# Fitting an antibody to a PqqD family protein, mutation by mutation

A phenylalanine on one helix lies amid a greasy patch of our target, an HPr-rel-A system PqqD family protein from Ignavibacteria. Beside the patch runs a strand with backbone available for hydrogen bonding. The binder is an antibody Fv.

Target, possibly one domain of the protein: MTNYKLSSNLAISDNGFLFLSTTGETFTVNDIAKVVLMDLKNDINYKSIFDKLLKEYEVEEKILERDLEDFFNQLNVYNLLEEK

Starting antibody: VH: QVQLVQSGAEVKKPGSSVKVSCKASGGTISYDPNSWVRQAPGQGLEWMGWIIPSPGLTNYAQKFQGRVIITADESSNTAYMELNSLKSEDTAVYYCAKDRDDDSFITINLLSGLFEIWGQGTMVTVSS VL: DIVLTQTPLSLPVSLGDQASISCRSSQSYEFYQRNEGFHWYLQKPGQSPKLLIYKASNRASGVPDRFSGSGSGTDFTLKISRVEAEDLGVYFCSQPHSDLDLTFGAGTKLELK

Folding the sequences together gives this model.
Amino acid sequence: MTNYKLSSNLAISDNGFLFLSTTGETFTVNDIAKVVLMDLKNDINYKSIFDKLLKEYEVEEKILERDLEDFFNQLNVYNLLEEK
Amino acid sequence: QVQLVQSGAEVKKPGSSVKVSCKASGGTISYDPNSWVRQAPGQGLEWMGWIIPSPGLTNYAQKFQGRVIITADESSNTAYMELNSLKSEDTAVYYCAKDRDDDSFITINLLSGLFEIWGQGTMVTVSS
Amino acid sequence: DIVLTQTPLSLPVSLGDQASISCRSSQSYEFYQRNEGFHWYLQKPGQSPKLLIYKASNRASGVPDRFSGSGSGTDFTLKISRVEAEDLGVYFCSQPHSDLDLTFGAGTKLELK
């Protein structure tokens, strides 16, 4: 995960709308996911993202651990990540 | 579990309008398509359009352009479909439908036209 | 516009029969990585439609393994290995197209002989 970045073909709108130009696929994300994507775009590492979310939101650590890992897995499955 | 509960049956006259509500519980409507599908008696399913409430993006089937207005109120977690200039052939059951709600703290959804969750349907009868 | 042509429109069966329902799209679905947008629904009398198969071949939660979906490109098939009474109803295929509009097939009524 620390060796990956967002695909250069992925456009992210301010309102949480994603477009992958190579496939034409369109995605929606919630507000938390938008925060994570912007952090990834600014090259913020996984641990820093995790710690930020745990501090700033009312979320249990176990839930955040599961959901952030699942989110990155979904990004990979959808081909939204590239190796650095 | 996300559930969709629709407003009750309506009887309308030709030329009038109808507005059907669809209230979601157990999940938010904000970040994925909330679609409307109708079914005339004895007929198949006909997609009408969708709204993604955040950011308020809509997409309407060409057949209904100019007659359908799909809106949402995020504070009440309710989507609405309004159909104007009603005709007798608009007599149908109107369904709201959406993809399964992901109750994850962090969510991503591919827009694939998947309807895992359906409202109970609202019968709209247009007759003189 | 995409047209989904289902065959047959009516499929009379005896309980325990194998059933096969076809759905052909007028255009190849390239926009959503082939099968991502192709789904099957079952509607029983007086009920809302219920998701059966998503992404051409994946069974929705609670769907028995006697149901299977297959296909790609323009040709998709739903099979029931042994028809049970609870399987009777109307089957619809669906597919989005390039402007995110959605199309349903006309339906296949699975009914007793």

All structures and binding effects here come from computation, not from experiment. Each step mutates the best design so far, the template, and is compared with it. Antibody residues are marked heavy or light, and all others belong to the target. Numbering is sequential along each chain, not a standard antibody scheme.

## Step 1: heavy p.Phe105Gly and p.Ile106Ser

Is this variant a stronger binder?

Prediction: No, far weaker. In the template's CDR-H3 loop, heavy Phe105 rests against Ile32, Tyr57, Val59, Leu64 and Asp67, while heavy Ile106 meets Ile32, Ala33, Leu68 and Phe71. The variant cannot be placed reliably, plausibly because glycine and serine leave these mostly oily surfaces uncovered.

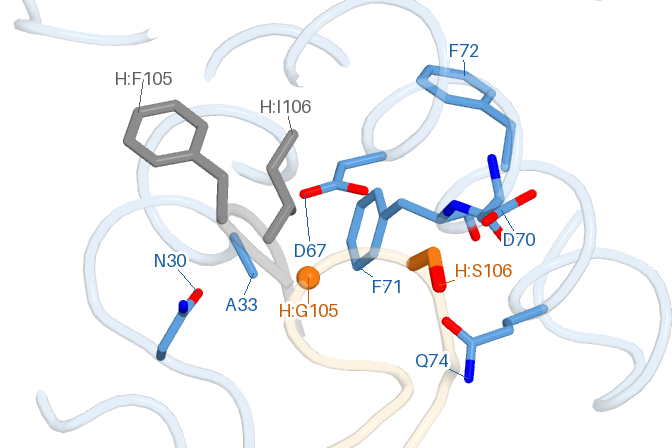
Heavy p.Phe105Gly and p.Ile106Ser on the template's pose near Ala33, Asp67 and Phe71, with old side chains gray, new ones orange and target residues blue. In every panel, a dashed line is a polar contact in that particular model; a bond that most other predictions lack is treated as absent in the text.

## Step 2: heavy p.Ile106Val and p.Ile108Pro

Evaluate this pair: better binder, worse binder, or equivalent?

Prediction: Worse binder. Heavy Ile108 normally touches Phe27, Val29, Phe71, Gln74 and Tyr78; proline keeps only Phe27 and Tyr78. The pose changes, and heavy Val106 takes over much of that patch, abandoning Ile32, Ala33 and Leu68. A smaller side chain and a stiffer backbone may both contribute.

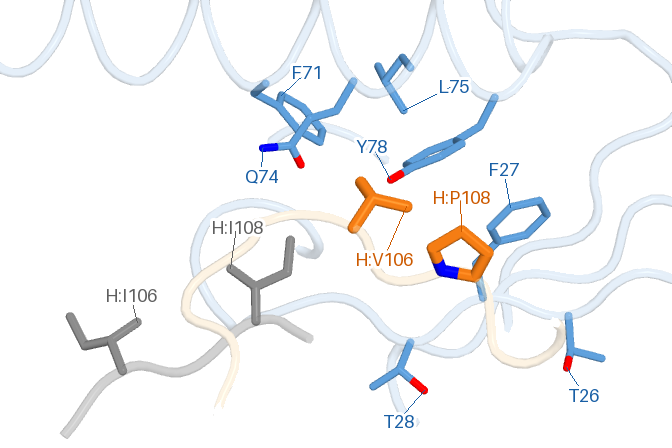
Heavy p.Ile106Val and p.Ile108Pro near Phe27, Phe71 and Tyr78, with the old binder laid onto the new pose.

## Step 3: heavy p.Ser54Asn and p.Ile106Asp

How would you describe their impact on binding?

Prediction: Strongly negative, most likely. No dependable pose emerges. Heavy Ser54, in CDR-H2, only grazes Asn15, so suspicion falls on heavy Asp106: burying a charge beside Ile32 and Phe71 should be costly.

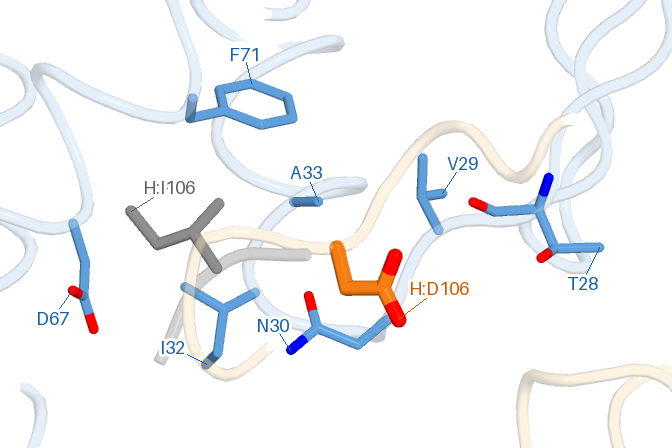
Heavy p.Ile106Asp laid onto the template's pose near Ile32, Ala33 and Phe71.

## Step 4: heavy p.Ile108Leu and light p.Phe31Gly

Could you tell me whether these mutations are likely to hurt the interaction?

Prediction: No, it probably stays the same, so the template stands. Heavy Leu108, equally hydrophobic, keeps isoleucine's partners and adds a backbone hydrogen bond to Gln74. Light position 31, in CDR-L1, merely skims Thr23 and Glu25 with or without its ring.

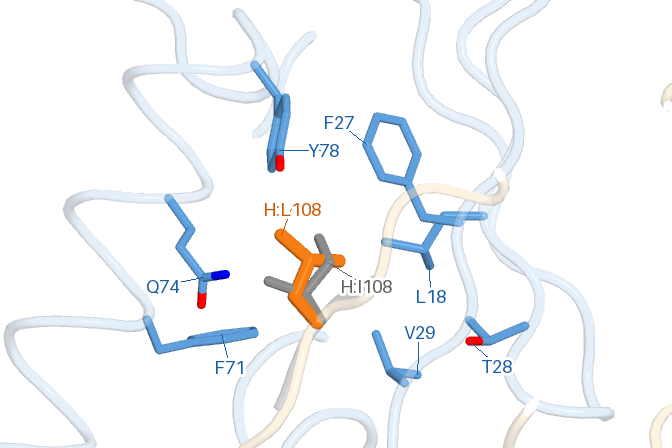
Heavy p.Ile108Leu among Phe27, Val29, Phe71 and Tyr78.

## Step 5: heavy p.Phe105Arg and light p.Phe31Tyr

Is this variant a stronger binder?

Prediction: No, it's weaker. Heavy Arg105 retains the backbone hydrogen bonds to Asn30 and Asp67 but loses the ring's packing, probably because a charged tip suits that pocket poorly. Light Tyr31 settles against Thr22 and Thr23, apparently without compensating.

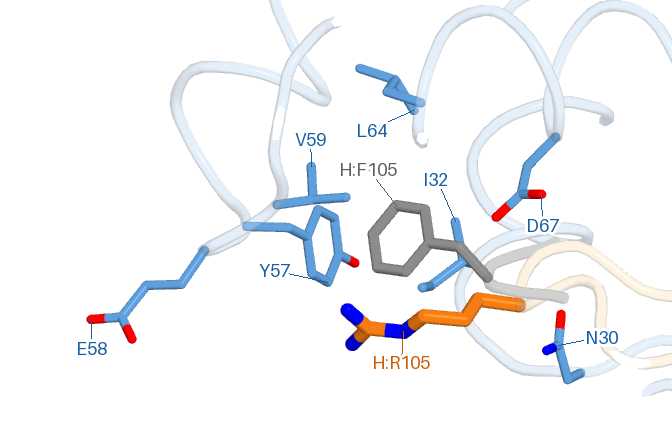
Heavy p.Phe105Arg beside Ile32, Tyr57, Val59 and Leu64.

## Step 6: heavy p.Asn109Asp and p.Leu110Asn

Evaluate this pair: better, worse, or equivalent?

Prediction: Worse binder. Heavy position 109 still pairs its backbone with Thr28. Heavy Asn110 trades leucine's packing against Glu25 for a hydrogen bond and stays beside Phe27 and Tyr78. Those rings may prefer a nonpolar neighbor, though the new charge could also matter.

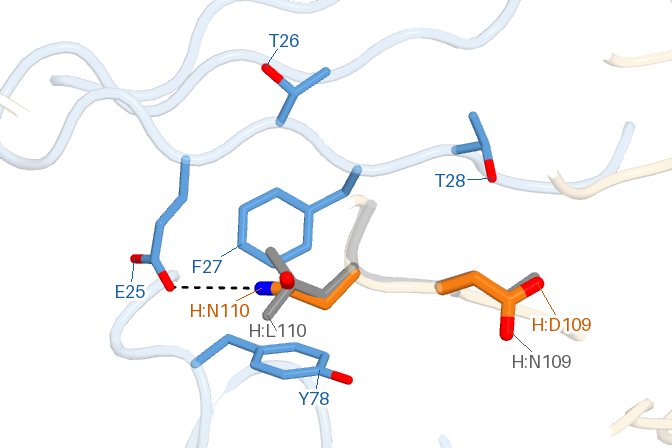
Heavy p.Asn109Asp and p.Leu110Asn near Glu25, Phe27, Thr28 and Tyr78.

## Step 7: heavy p.Ser104Arg and p.Asn109Ser

How would you describe their impact on binding?

Prediction: Negligible, most likely. Where serine brushed Asn30 and Asp67, heavy Arg104 lies against Asp67 and forms a salt bridge with Asp70. Heavy Ser109 preserves the Thr28 backbone bond. Salt bridges often gain little because both partners must shed water, which may apply here.

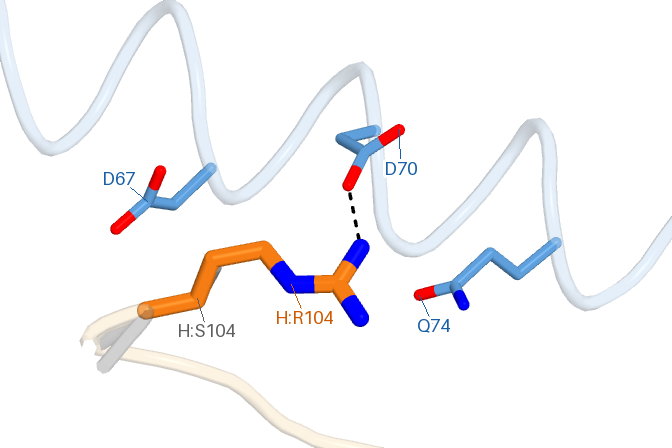
Heavy p.Ser104Arg near Asp67 and Asp70.

## Step 8: heavy p.Phe105Gly and p.Ile108Leu

Are these mutations likely to hurt the interaction?

Prediction: Yes, they likely do. Heavy Gly105 keeps only its backbone bond to Asn30, while heavy Leu108 exchanges Val29 for Leu75 and Leu80. Since that leucine was tolerated in step 4, the missing ring is the likelier cause.

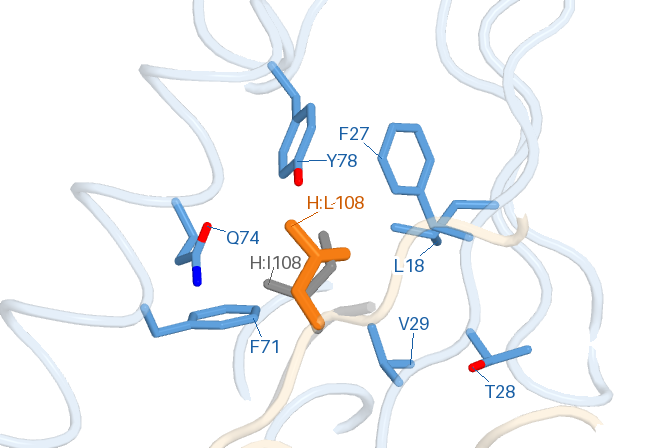
Heavy p.Ile108Leu near Phe27, Phe71 and Tyr78.

## Step 9: heavy p.Leu57Glu and p.Leu111Ile

Is this variant a stronger binder?

Prediction: Yes, stronger, and it becomes the template. Both positions keep their partners: heavy Glu57 leans on Phe17, and heavy Ile111 touches Thr26 and Thr28, pairing backbones with Thr26. Elsewhere, heavy Pro55 reaches Phe17 and light Arg34 hydrogen-bonds to the Val77 backbone. Isoleucine's liking for strand geometry may help, but neither mutation is isolated.

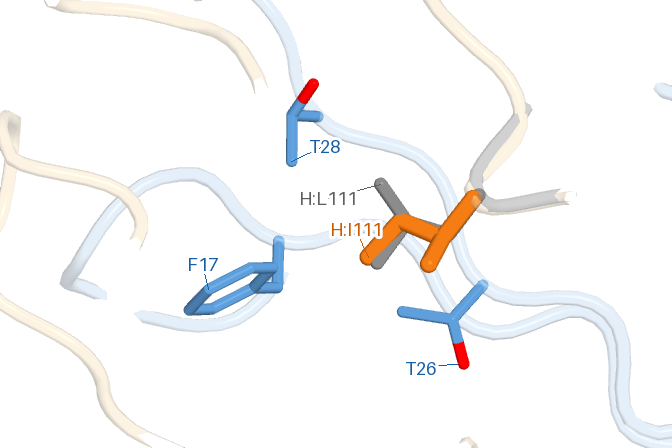
Heavy p.Leu111Ile near Phe17, Thr26 and Thr28.

## Step 10: heavy p.Phe105Ile and p.Ile111Val

Evaluate this pair: better, worse, or equivalent?

Prediction: Worse binder. Heavy Ile105 no longer reaches Ile32 or Tyr57, heavy Val111 loses Thr28, and light Arg34 releases Val77. Both replacements are hydrophobic but smaller, suggesting that reach matters too.

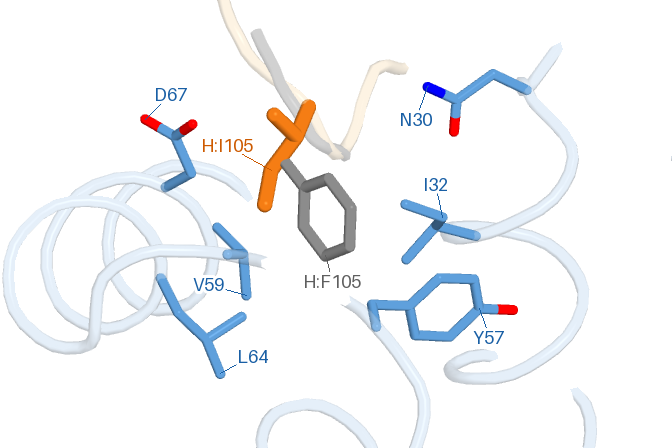
Heavy p.Phe105Ile near Ile32, Tyr57, Val59 and Leu64.

## Step 11: heavy p.Tyr31Ser and p.Ser104Ile

How would you describe their impact on binding?

Prediction: Strongly negative, most likely. Heavy Tyr31, in CDR-H1, covers Asn30 and makes a backbone hydrogen bond to Thr28; serine only just reaches Thr28. Heavy Ile104 gains contact with Asp67, and contacts around Phe17 reshuffle. Losing the tyrosine's support along the strand is a plausible cause.

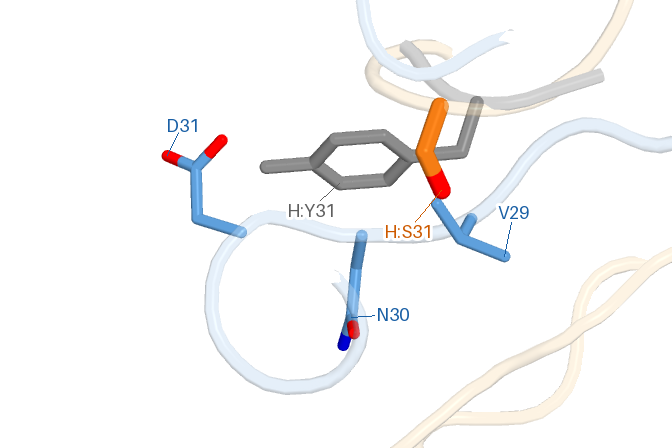
Heavy p.Tyr31Ser near the target's Val29, Asn30 and Asp31.

## Step 12: heavy p.Phe105Asn and p.Ile108Thr

Would these mutations be likely to hurt the interaction?

Prediction: Yes, severely. The binder's position becomes uncertain. Smaller, polar side chains replace the hydrophobic ones facing Leu64 and Phe71, probably weakening both anchors at once.

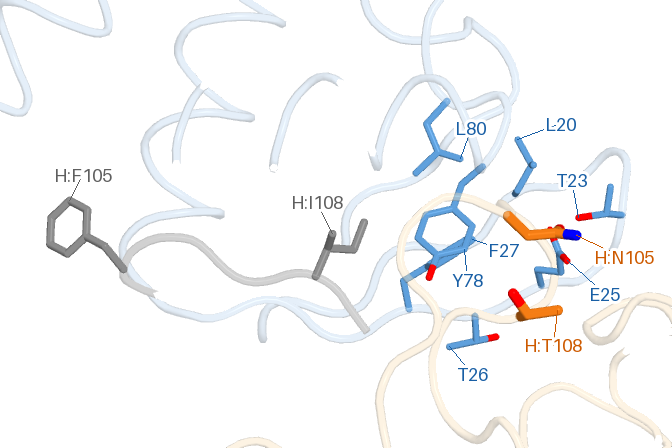
Heavy p.Phe105Asn and p.Ile108Thr laid onto the template's pose, with Phe27, Tyr78 and Leu80 drawn.

## Step 13: heavy p.Pro55Ala and p.Asn109Tyr

Is this variant a stronger binder?

Prediction: Yes, stronger, so both mutations join the template. Heavy Ala55 keeps proline's contacts with Asn15 and Phe17 and adds a backbone hydrogen bond to Asn15, perhaps because alanine frees the backbone NH that proline lacks. Heavy Glu57 also bonds to Asn15. Heavy Tyr109 simply maintains the Thr28 pairing, leaving its share unclear.

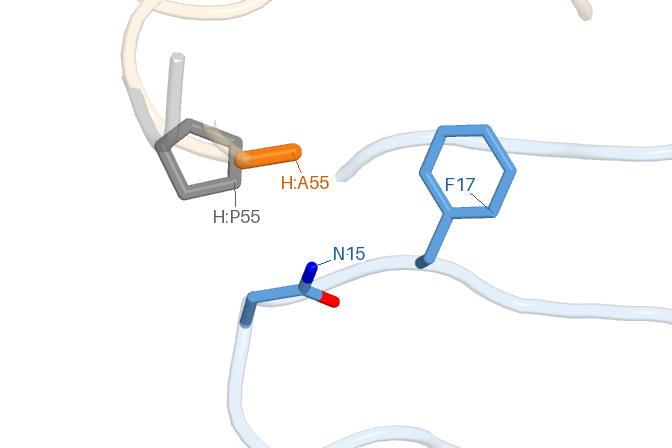
Heavy p.Pro55Ala beside Asn15 and Phe17.

## Step 14: heavy p.Ala55Val and p.Tyr109Arg

Evaluate this pair: better, worse, or equivalent?

Prediction: Equivalent, and the template stays. Heavy Val55 still touches Asn15 and Phe17 but drops the backbone bond, so that bond seems dispensable. Heavy Arg109 pairs with Thr28 as before, through atoms that need no particular side chain.

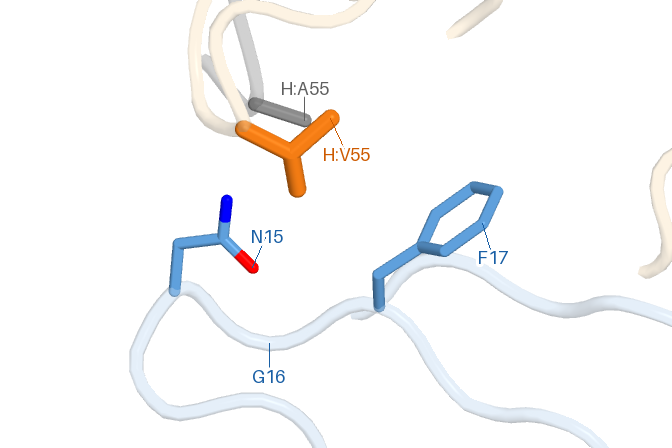
Heavy p.Ala55Val beside Asn15, Gly16 and Phe17.

## Step 15: heavy p.Tyr31Lys and p.Leu110Met

How would you describe their impact on binding?

Prediction: Negative, most likely. Heavy Met110 keeps leucine's contacts with Glu25, Phe27 and Tyr78. Heavy Lys31, however, loses tyrosine's hydrogen bonds to Thr28 and Asp31 and only brushes Asn30. A flexible chain seems a poor substitute for the ring.

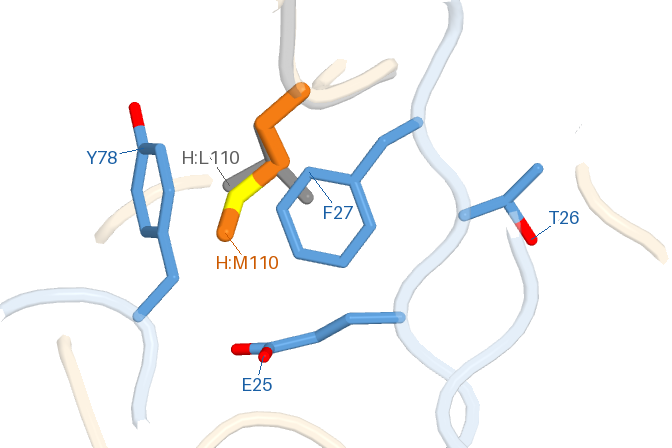
Heavy p.Leu110Met near Glu25, Phe27 and Tyr78.

## Step 16: heavy p.Asp32Tyr and p.Ile108Leu

Could you tell me whether this pair is likely to hurt the interaction?

Prediction: No, it should actually help, and both are carried forward. Heavy Leu108 gives up Val29 but gains the backbone bond to Gln74. Heavy Asp32 grazed Thr28, and its replacement makes no lasting target contact. Given leucine's neutral showing in step 4, the tyrosine may act indirectly; contacts alone don't explain the gain.

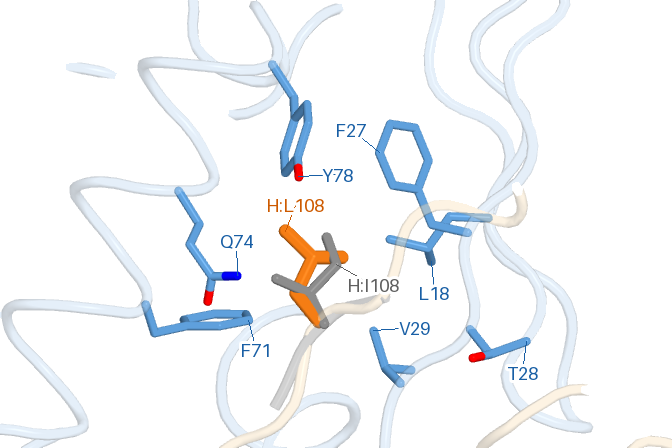
Heavy p.Ile108Leu among Phe27, Phe71, Gln74 and Tyr78.

## Step 17: heavy p.Tyr31Asn and p.Tyr109Ala

Is this variant a stronger binder?

Prediction: No, far weaker. Both positions keep their backbone bonds to Thr28, but heavy Asn31 loses the contact with Asn30, and heavy Ile52 leaves Thr28. Earlier steps point toward heavy Tyr31 as the costlier loss, although these modest changes don't fully explain the drop.

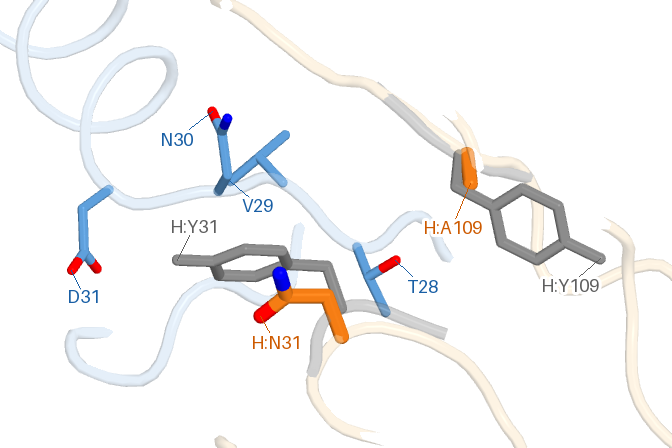
Heavy p.Tyr31Asn and p.Tyr109Ala near Thr28, Asn30 and Asp31 of the target.

## The final design

The best design comes from step 16 and is predicted to bind far better than the start, with a confidently modelled interface. It carries heavy p.Asp32Tyr, p.Pro55Ala, p.Leu57Glu, p.Ile108Leu, p.Asn109Tyr and p.Leu111Ile.

Final antibody: VH: QVQLVQSGAEVKKPGSSVKVSCKASGGTISYYPNSWVRQAPGQGLEWMGWIIPSAGETNYAQKFQGRVIITADESSNTAYMELNSLKSEDTAVYYCAKDRDDDSFITLYLISGLFEIWGQGTMVTVSS VL: DIVLTQTPLSLPVSLGDQASISCRSSQSYEFYQRNEGFHWYLQKPGQSPKLLIYKASNRASGVPDRFSGSGSGTDFTLKISRVEAEDLGVYFCSQPHSDLDLTFGAGTKLELK

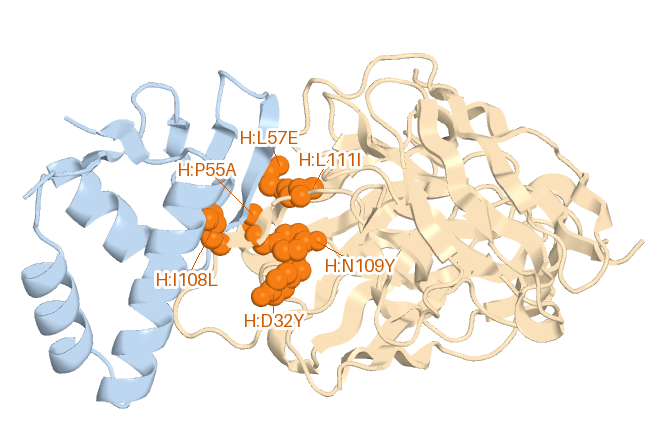
The final complex, target pale blue and binder pale orange, with side chains that differ from the start as orange spheres.

## What this target wants

The predictions favor a hydrophobic CDR-H3: phenylalanine at heavy 105 against Tyr57, Val59 and Leu64, isoleucine at heavy 106 against Ile32 and Leu68, and leucine or isoleucine at heavy 108 against Phe27, Phe71 and Tyr78. Heavy 110 appears to suit leucine, and heavy 111 isoleucine.

They also favor backbone pairing from heavy 107, 109 and 111 to Asn30, Thr28 and Thr26, with tyrosine at heavy 31 alongside. Heavy 109 keeps its bond with varied side chains. Near Asn15 and Phe17, the best design pairs a small residue at heavy 55 with glutamate at heavy 57.

Avoid shrinking the hydrophobic anchors, making them polar or charged, putting proline at heavy 108, or replacing heavy Tyr31. Every variant that did so is predicted to bind worse, though each carried a second mutation.